# Designing a minibinder for a Hydrogenimonas thioredoxin family protein

The target is a thioredoxin family protein from Hydrogenimonas.

Target sequence: MRWRVYVILLMTALLSGAEPISWYGDFDRALRVSRQSGRPMLVVLVERGCRPCGDLLRRLASDGELVATISERTIPILVTRENEDYPVELLYTLEYPTLFLLSPEETFLGEPVRGDVHLSVLRRLLEEELPHEGRLFGR

Starting binder: QEEEEEEEEEFEELIEEFLRARERRGVENPRDRVARARMREFLADARQGLVPPELRERMRAFILRYIRRRQ

This is the structural model for those sequences.
């Protein structure tokens, strides 16, 4: 009885897949959470019909280590330039996607990453700008 | 047609006013410094006709709000 319940729960978890990033869609709410938690915001700014944007998001969703880091160490927000209210005076770009890492004070942590973004560039940005906690085990 | 051209010149004058405001008041917070750097990029792109209308209007709304709050 009990072992069959474990098998069912395990199979259910496998069919559900990995937990995706829970993207905020409202910049002001994300900023408020960022200020409360002390975590920076990872802003992914996209535009409608942008193939490199979709490619980035799909690759990111398949990288469990990055998904965990982003979900645990940042406030992730997905902004579509056409449809969301966001501080255009900070997040100005003509290249899509553009990734911004913003402190709770709305300053840039590292340079924005623009265009056809490789995950190695995003990983490096997070490694350099987030607190050192994860690096203790890399030694 | 002439209304559109005059509106564009007014918009560029608002941008220049925003960029100059920092110099008159002296101390600039880091958020405003970032916004001014982005505004300079925006102005250059706008002069080349590269900026989508929706983005242009959002920037205009920001400038108008910024100027009104300082009056």
């Amino acid at each position: 009885m009990r072992w069959r319940v474990y098998v069912i729960l395990l199979m259910t978890a496998l069919l559900s897949g990995a937990e995706p990033i829970s993207w905020y869609g409202d910049f002001d709410r994300a900023l408020r959470v960022s200020r409360q938690s002390g975590r920076p915001m990872l802003v992914v700014l996209v535009e409608r019909g942008c193939r490199p944007c979709g490619d980035l998001l799909r690759r990111l969703a398949s990288d469990g280590e990055l998904v965990a880091t982003i979900s645990e160490r940042t406030i992730p927000i997905l902004v579509t330039r056409e449809n969301e209210d966001y501080p255009v005076e900070l997040l100005y770009t003509l290249e899509y996607p553009t990734l911004f890492l913003l402190s709770p004070e709305e300053t840039f942590l590292g340079e924005p990453v623009r265009g056809d973004v490789h995950l190695s560039v995003l990983r490096r940005l997070l490694e350099e700008e987030l607190p050192h906690e994860g690096r203790l085990f890399g030694r | 047609q002439e209304e559109e051209e005059e509106e564009e010149e007014e918009f560029e004058e608002l941008i220049e006013e925003f960029l100059r405001a920092r110099e008159r008041r002296g101390v600039e917070n880091p958020r405003d410094r970032v916004a001014r750097a982005r505004m300079r990029e925006f102005l250059a792109d706008a002069r080349q006709g590269l900026v989508p209308p929706e983005l242009r209007e959002r920037m205009r709304a920001f400038i108008l709000r910024y100027i009104r709050r300082r009056q």

All structures here, and all verdicts on whether binding rises, falls or holds, are computed rather than measured.

## Helices 2 and 3 along the target's loop

Q: In the starting binder, V34 rests on target L90 and F108, A35 touches target E89, and R58 hydrogen-bonds to the backbone of target R81 and E84. Does V34T/A35V/R58Y bind better or worse?

A: Better, by prediction, and it becomes the best design so far. T34 keeps valine's contacts, V35 also reaches target L90, and Y58 bonds to the backbone of target E84 and Y86. Fuller packing may help, though no replacement can be credited alone.

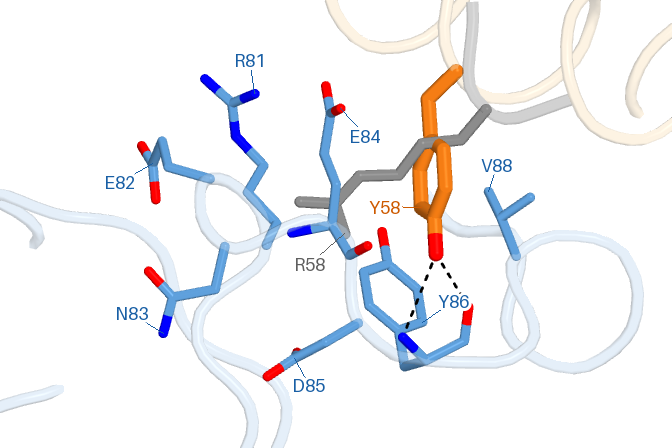
R58Y near target R81, E84 and Y86, with the old side chain gray, the new one orange and target residues blue. Throughout, dashed lines are the polar contacts of just the one model drawn; only those that persist from model to model count as bonds in the text.

Q: Binder Y58 lies against target E84, Y86 and V88, and binder M59 against target V88, E89 and Y92. If I introduce Y58G/M59L, does binding go down?

A: Yes, predicted binding drops. Glycine only grazes target V88, and leucine misses target Y92. Both probably leave this surface less well covered.

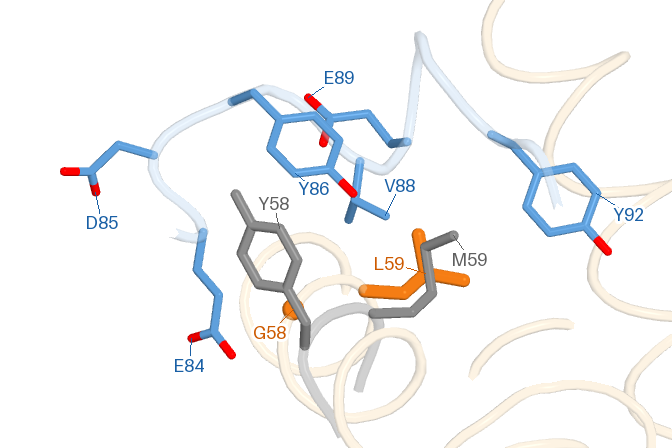
Y58G/M59L near target E84, Y86, V88 and Y92.

## Around the target's E89, E106 and R114

Q: Binder R31 forms salt bridges with target E89 and E106, binder E41 pairs with target R114, and binder P52 brushes target L94. What is the net effect of R31H/E41K/P52V?

A: Essentially none is predicted, so the best design so far stands. The salt bridges go, but H31 packs on target L90 and bonds to the target's E106 backbone, which may compensate.

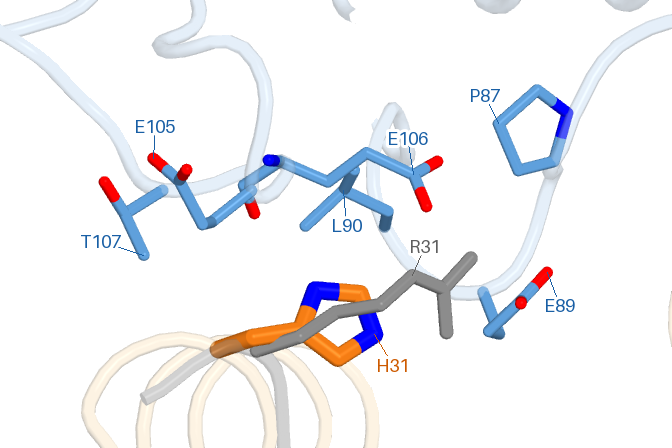
R31H near target E89, L90 and E106.

Q: Binder P30 grazes target T107, while binder R38 lies on target L90 and F108, close to target R114. Does P30G/R38Q improve or worsen binding?

A: It improves computed binding, and both replacements carry forward. Q38 hydrogen-bonds to the backbone of target L90 and Y92, while G30 stays marginal. A neutral amide plausibly suits this spot, satisfying backbone groups without placing a positive charge beside the target's arginine.

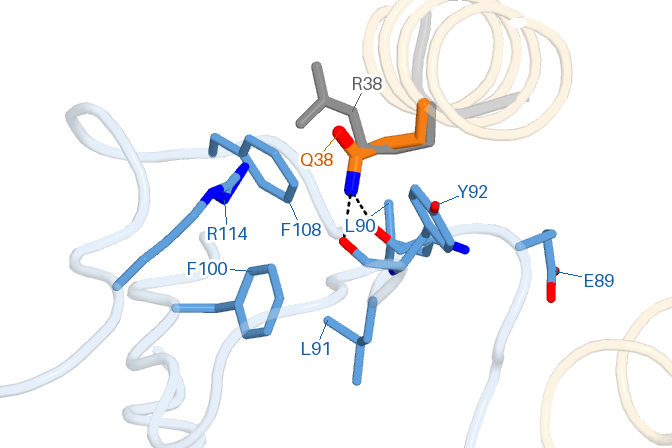
R38Q among target L90, Y92, F108 and R114.

## The stretch from target E84 to Y92

Q: Binder R31 pairs with target E89 and E106, Y58 bonds to the target's backbone, and M59 spans target V88, E89 and Y92. Should I prioritize R31I/Y58V/M59I?

A: No, predicted binding falls sharply. Those salt bridges and hydrogen bonds vanish, and I59 loses target E89. Branched hydrocarbon side chains seem poor partners for these acidic patches.

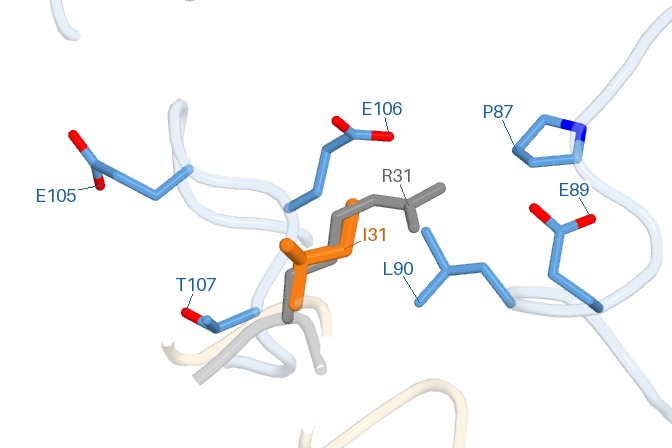
R31I near target E89 and E106.

Q: Binder E41 and F42 touch target Y92, binder E57 has no steady partner, and binder Y58 bonds to the backbone of target E84 and Y86. Does E41N/F42V/E57R/Y58R leave binding better or worse?

A: Better in the model, making this the best design so far. R57 and the restored R58 both form salt bridges with target E84, and R58 also bonds to target Y86. N41 and V42 still touch target Y92. Charge pairing is a likely contributor, though it isn't tested alone.

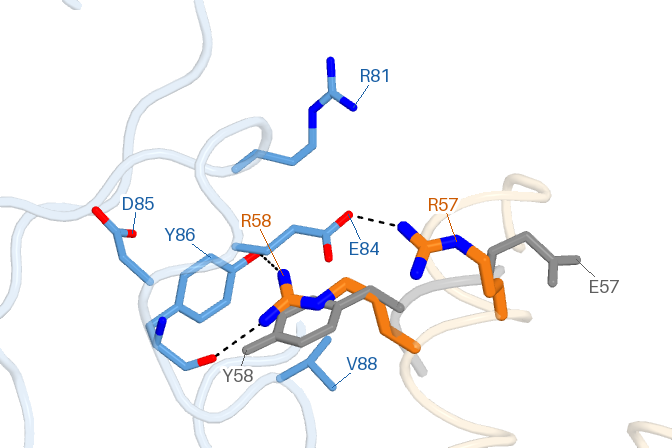
Y58R and E57R near target E84 and Y86.

Q: Binder Q38 bonds to the backbone of target L90 and Y92, V42 touches target Y92, and R58 engages target E84 and Y86. Does Q38F/V42I/R58I lower binding?

A: Yes, the predicted drop is large. F38 packs broadly against target L90, L91, Y92 and F108, but neither it nor I58 can offer side-chain hydrogen bonds. The extra greasy contact apparently cannot repay the lost polar ones.

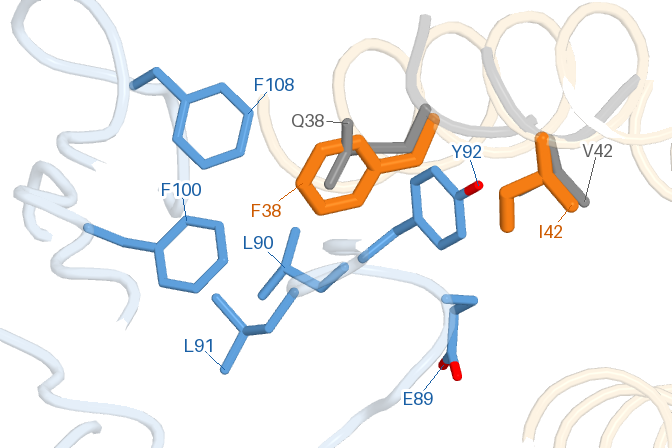
Q38F/V42I near target L90, Y92 and F108.

## Around the target's Y92 and L94

Q: Binder L50 only brushes target L94, and binder I67 has no steady target contact. What does L50R/I67L do overall?

A: The model shows no real change, and neither is kept. R50 remains at the fringe and L67 stays off the target, which probably explains the indifference.

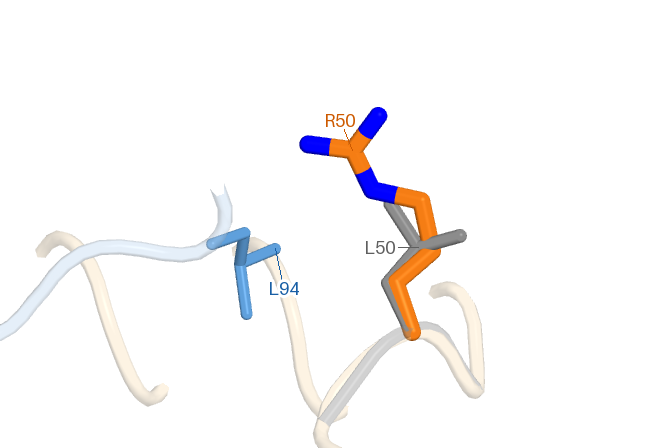
L50R beside target L94.

Q: Binder Q38 bonds to the target's backbone, V42 rests on target Y92, and D45 hydrogen-bonds to that tyrosine. Is Q38L/V42F/D45Y a help or a hindrance?

A: A major hindrance, by prediction. No reliable bound arrangement emerges, so new contacts can't be read. Lost hydrogen bonds or crowding may be responsible, although earlier designs accommodate F42.

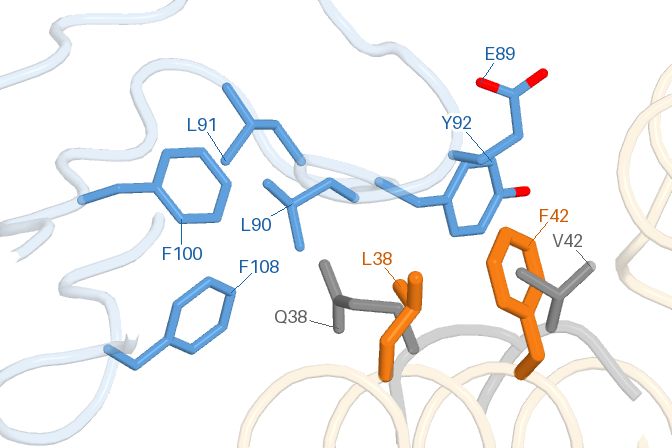
Q38L/V42F near target L90, Y92 and F108.

Q: Binder T34 and Q38 both touch target F108 and bond to the target's backbone, while binder L50 skims target L94. Should T34W/Q38Y/L50W be a priority?

A: No, expected binding falls steeply, and the model cannot place the binder with confidence. The aromatic rings may be too bulky where helix 2 meets the target.

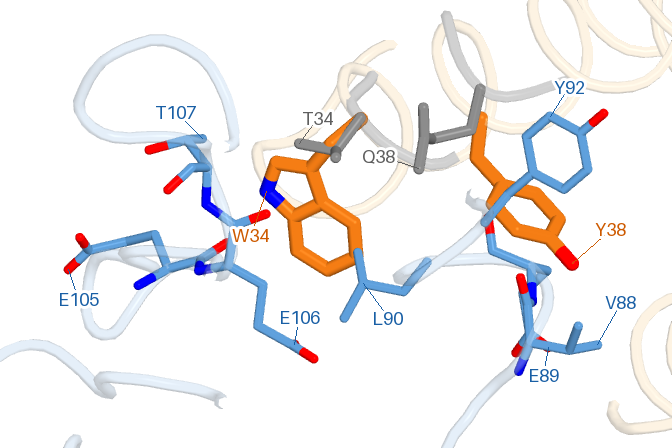
Q38Y and T34W laid onto the earlier design's pose, near target L90, Y92 and E106.

## The target's R81 and F108 flanks

Q: Binder E54 pairs with target R81, and binder M59 covers target V88, E89 and Y92. Is binding better or worse with E54R/M59E?

A: Worse, as computed. E59 now pairs with target R81 and R54 reaches target L94, but the binder's R31 and R57 lose their salt bridges to target E89 and E84, respectively. Moving the charges appears to pull the interface out of register.

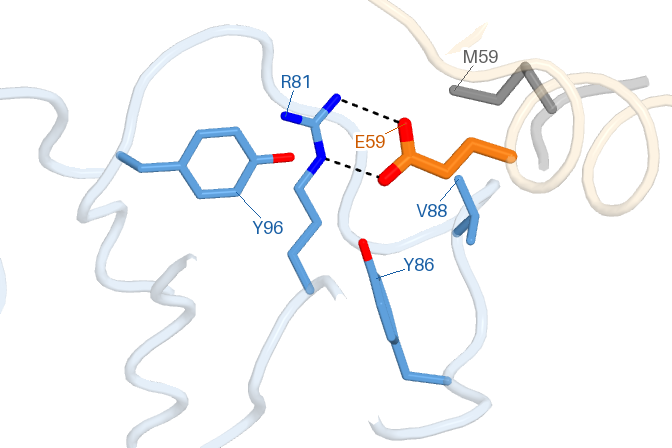
M59E near target R81 and V88, with the old binder laid onto the new pose.

Q: Binder T34 touches target L90 and F108 and bonds to the target's E106 backbone, while binder F62 rests on target E89. Does binding fall with T34Q/F62Y?

A: No, predicted binding holds steady, and the best design so far stays. Q34 bonds to the target's F108 backbone instead, and Y62 still touches target E89. These look like roughly even trades.

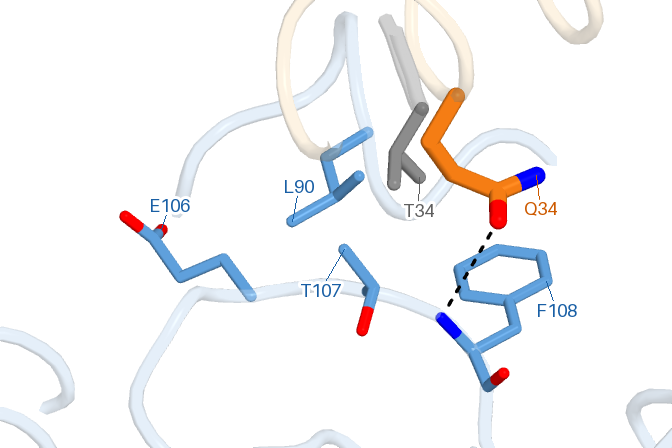
T34Q near target L90, E106 and F108.

## Helix 1 and the following loop

Q: Binder E7, E13 and E28 make no steady contact with the target. What is the net effect of E7M/E13A/E28K?

A: A large predicted loss. The new residues don't touch the target either, yet the binder shifts and its R31 leaves target E89. Local contacts don't explain why.

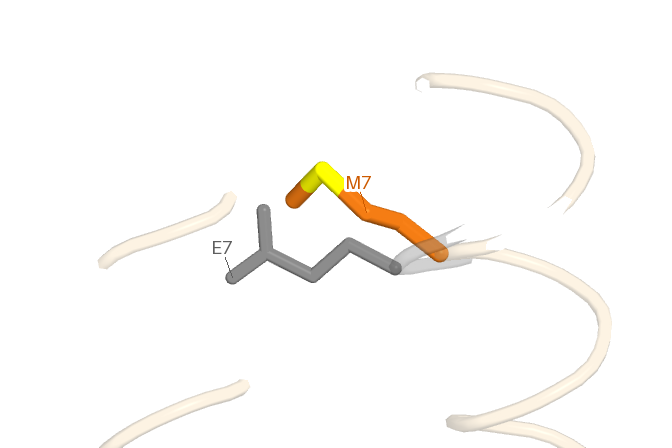
E7M, with the old binder laid onto the new pose and no target residue close enough to draw.

## The central helical faces

Q: Binder D45 bonds to target Y92, R57 pairs with target E84, and M59 packs against target V88, E89 and Y92. Does D45S/R57H/M59P improve or worsen binding?

A: It greatly worsens predicted binding, leaving no dependable model of the complex. Proline may disrupt helix 3, and the other replacements probably weaken polar contacts.

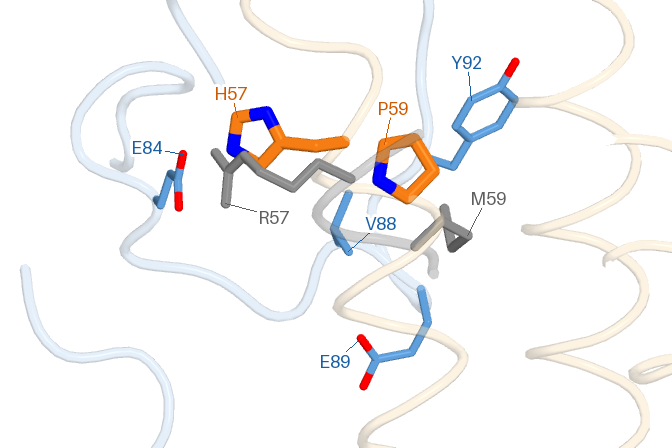
M59P and R57H laid onto the earlier design's pose, near target E84, V88 and Y92.

Q: Binder N41, V42 and M59 all touch target Y92, and binder R57 pairs with target E84. Should I put N41F/V42M/R57Y/M59S high on my list?

A: No, modelled binding falls a long way. F41 and M42 still meet target Y92, but Y57 has no steady partner and S59 hardly reaches target V88 and E89. Binder R58 also loses its salt bridge, suggesting a loosened helix 3 contact.

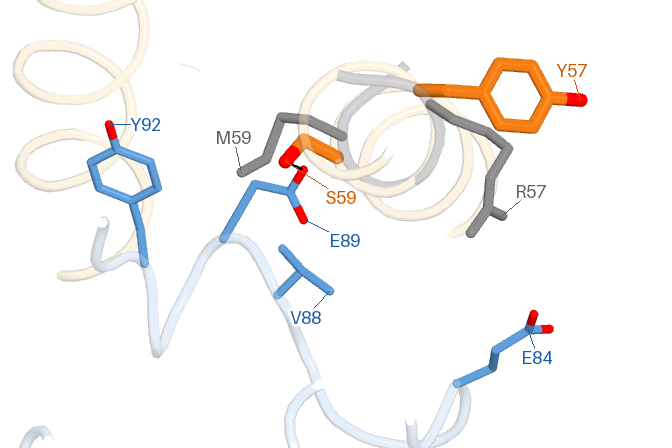
M59S and R57Y near target E84, V88 and E89.

Q: Binder R33 grazes target T107, V42 and D45 meet target Y92, and F62 touches target E89. Does R33I/V42P/D45L/F62H bind better or worse?

A: Far worse, by prediction, with no trustworthy placement on the target. Proline could distort helix 2, and leucine cannot replace aspartate's hydrogen bond.

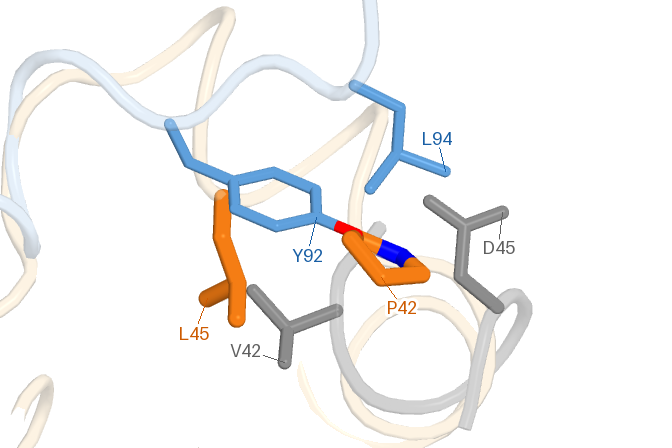
V42P and D45L laid onto the earlier design's pose, near target Y92 and L94.

Q: Binder Q38 bonds to the backbone of target L90 and Y92, and binder R58 engages target E84, Y86 and V88. If I introduce Q38Y/R58S, does binding go down?

A: Yes, predicted binding drops heavily. Y38 keeps only target F108, and S58 only target V88. Tyrosine seems too large, and serine too short, to make the former hydrogen bonds.

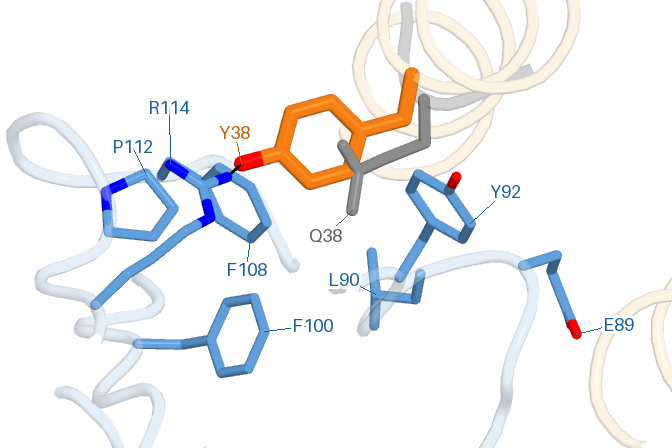
Q38Y near target L90, Y92 and F108.

Q: Binder R33 skims target T107, Q38 bonds to the target's backbone, and R58 pairs with target E84. What is the net effect of R33I/Q38N/R58Q?

A: About none is predicted, so it isn't adopted. I33 has no steady contact, N38 bonds to the backbone of target E89 and L90, and Q58 packs on target E84 and V88. An amide at 38 seems to preserve the key chemistry, and position 58 can evidently manage without its salt bridge here.

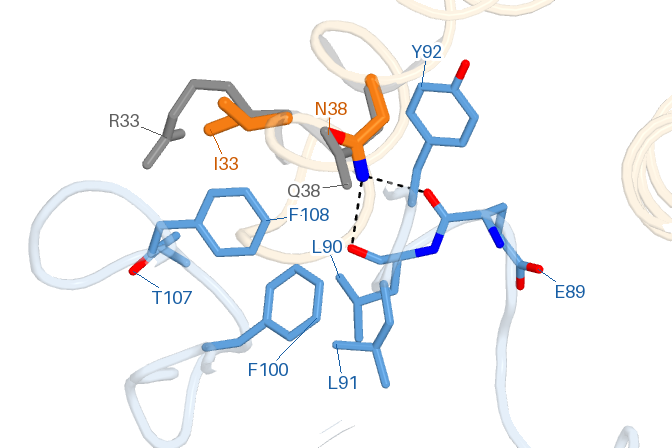
Q38N and R33I near target E89, L90 and T107.

## What this target wants

The best design overall carries P30G/V34T/A35V/R38Q/E41N/F42V/E57R, with R58 back as it began, and is predicted to bind far better than the starting binder.

Final binder: QEEEEEEEEEFEELIEEFLRARERRGVENGRDRTVRAQMRNVLADARQGLVPPELRRRMRAFILRYIRRRQ

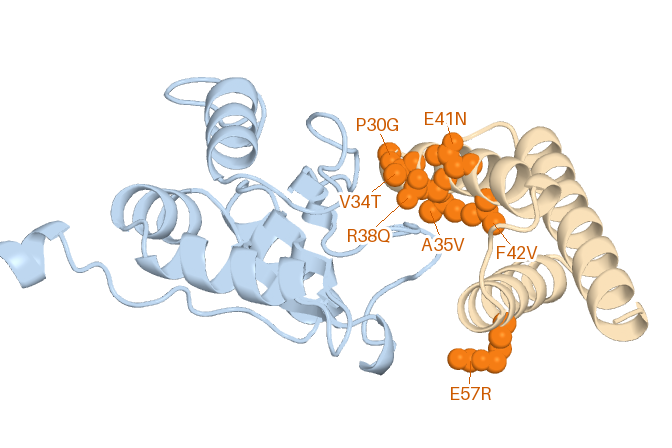
The final complex, with the target pale blue, the binder pale orange and side chains that differ from the start as orange spheres.

On binder helix 2, the predictions favor an amide at 38 to bond with the backbone around target L90, a modest polar residue at 34, and valine at 35. Binder R31 suits target E89 and E106, though histidine appears tolerated. Binder N41, V42 and D45 surround target Y92, with the aspartate supplying a hydrogen bond.

On helix 3, they favor E54 facing target R81, arginine at 57 facing target E84, and a long side chain with a polar end at 58, as in the arginine retained. Methionine at 59 covers target V88, E89 and Y92, and every design replacing it fares worse.

Since replacements come in groups, individual blame is uncertain. Still, the predictions argue against aromatic or greasy residues at binder position 38, small or purely hydrophobic ones at 58, giving up D45, and prolines within the contacting helices. Even residues away from the interface are not automatically safe to change.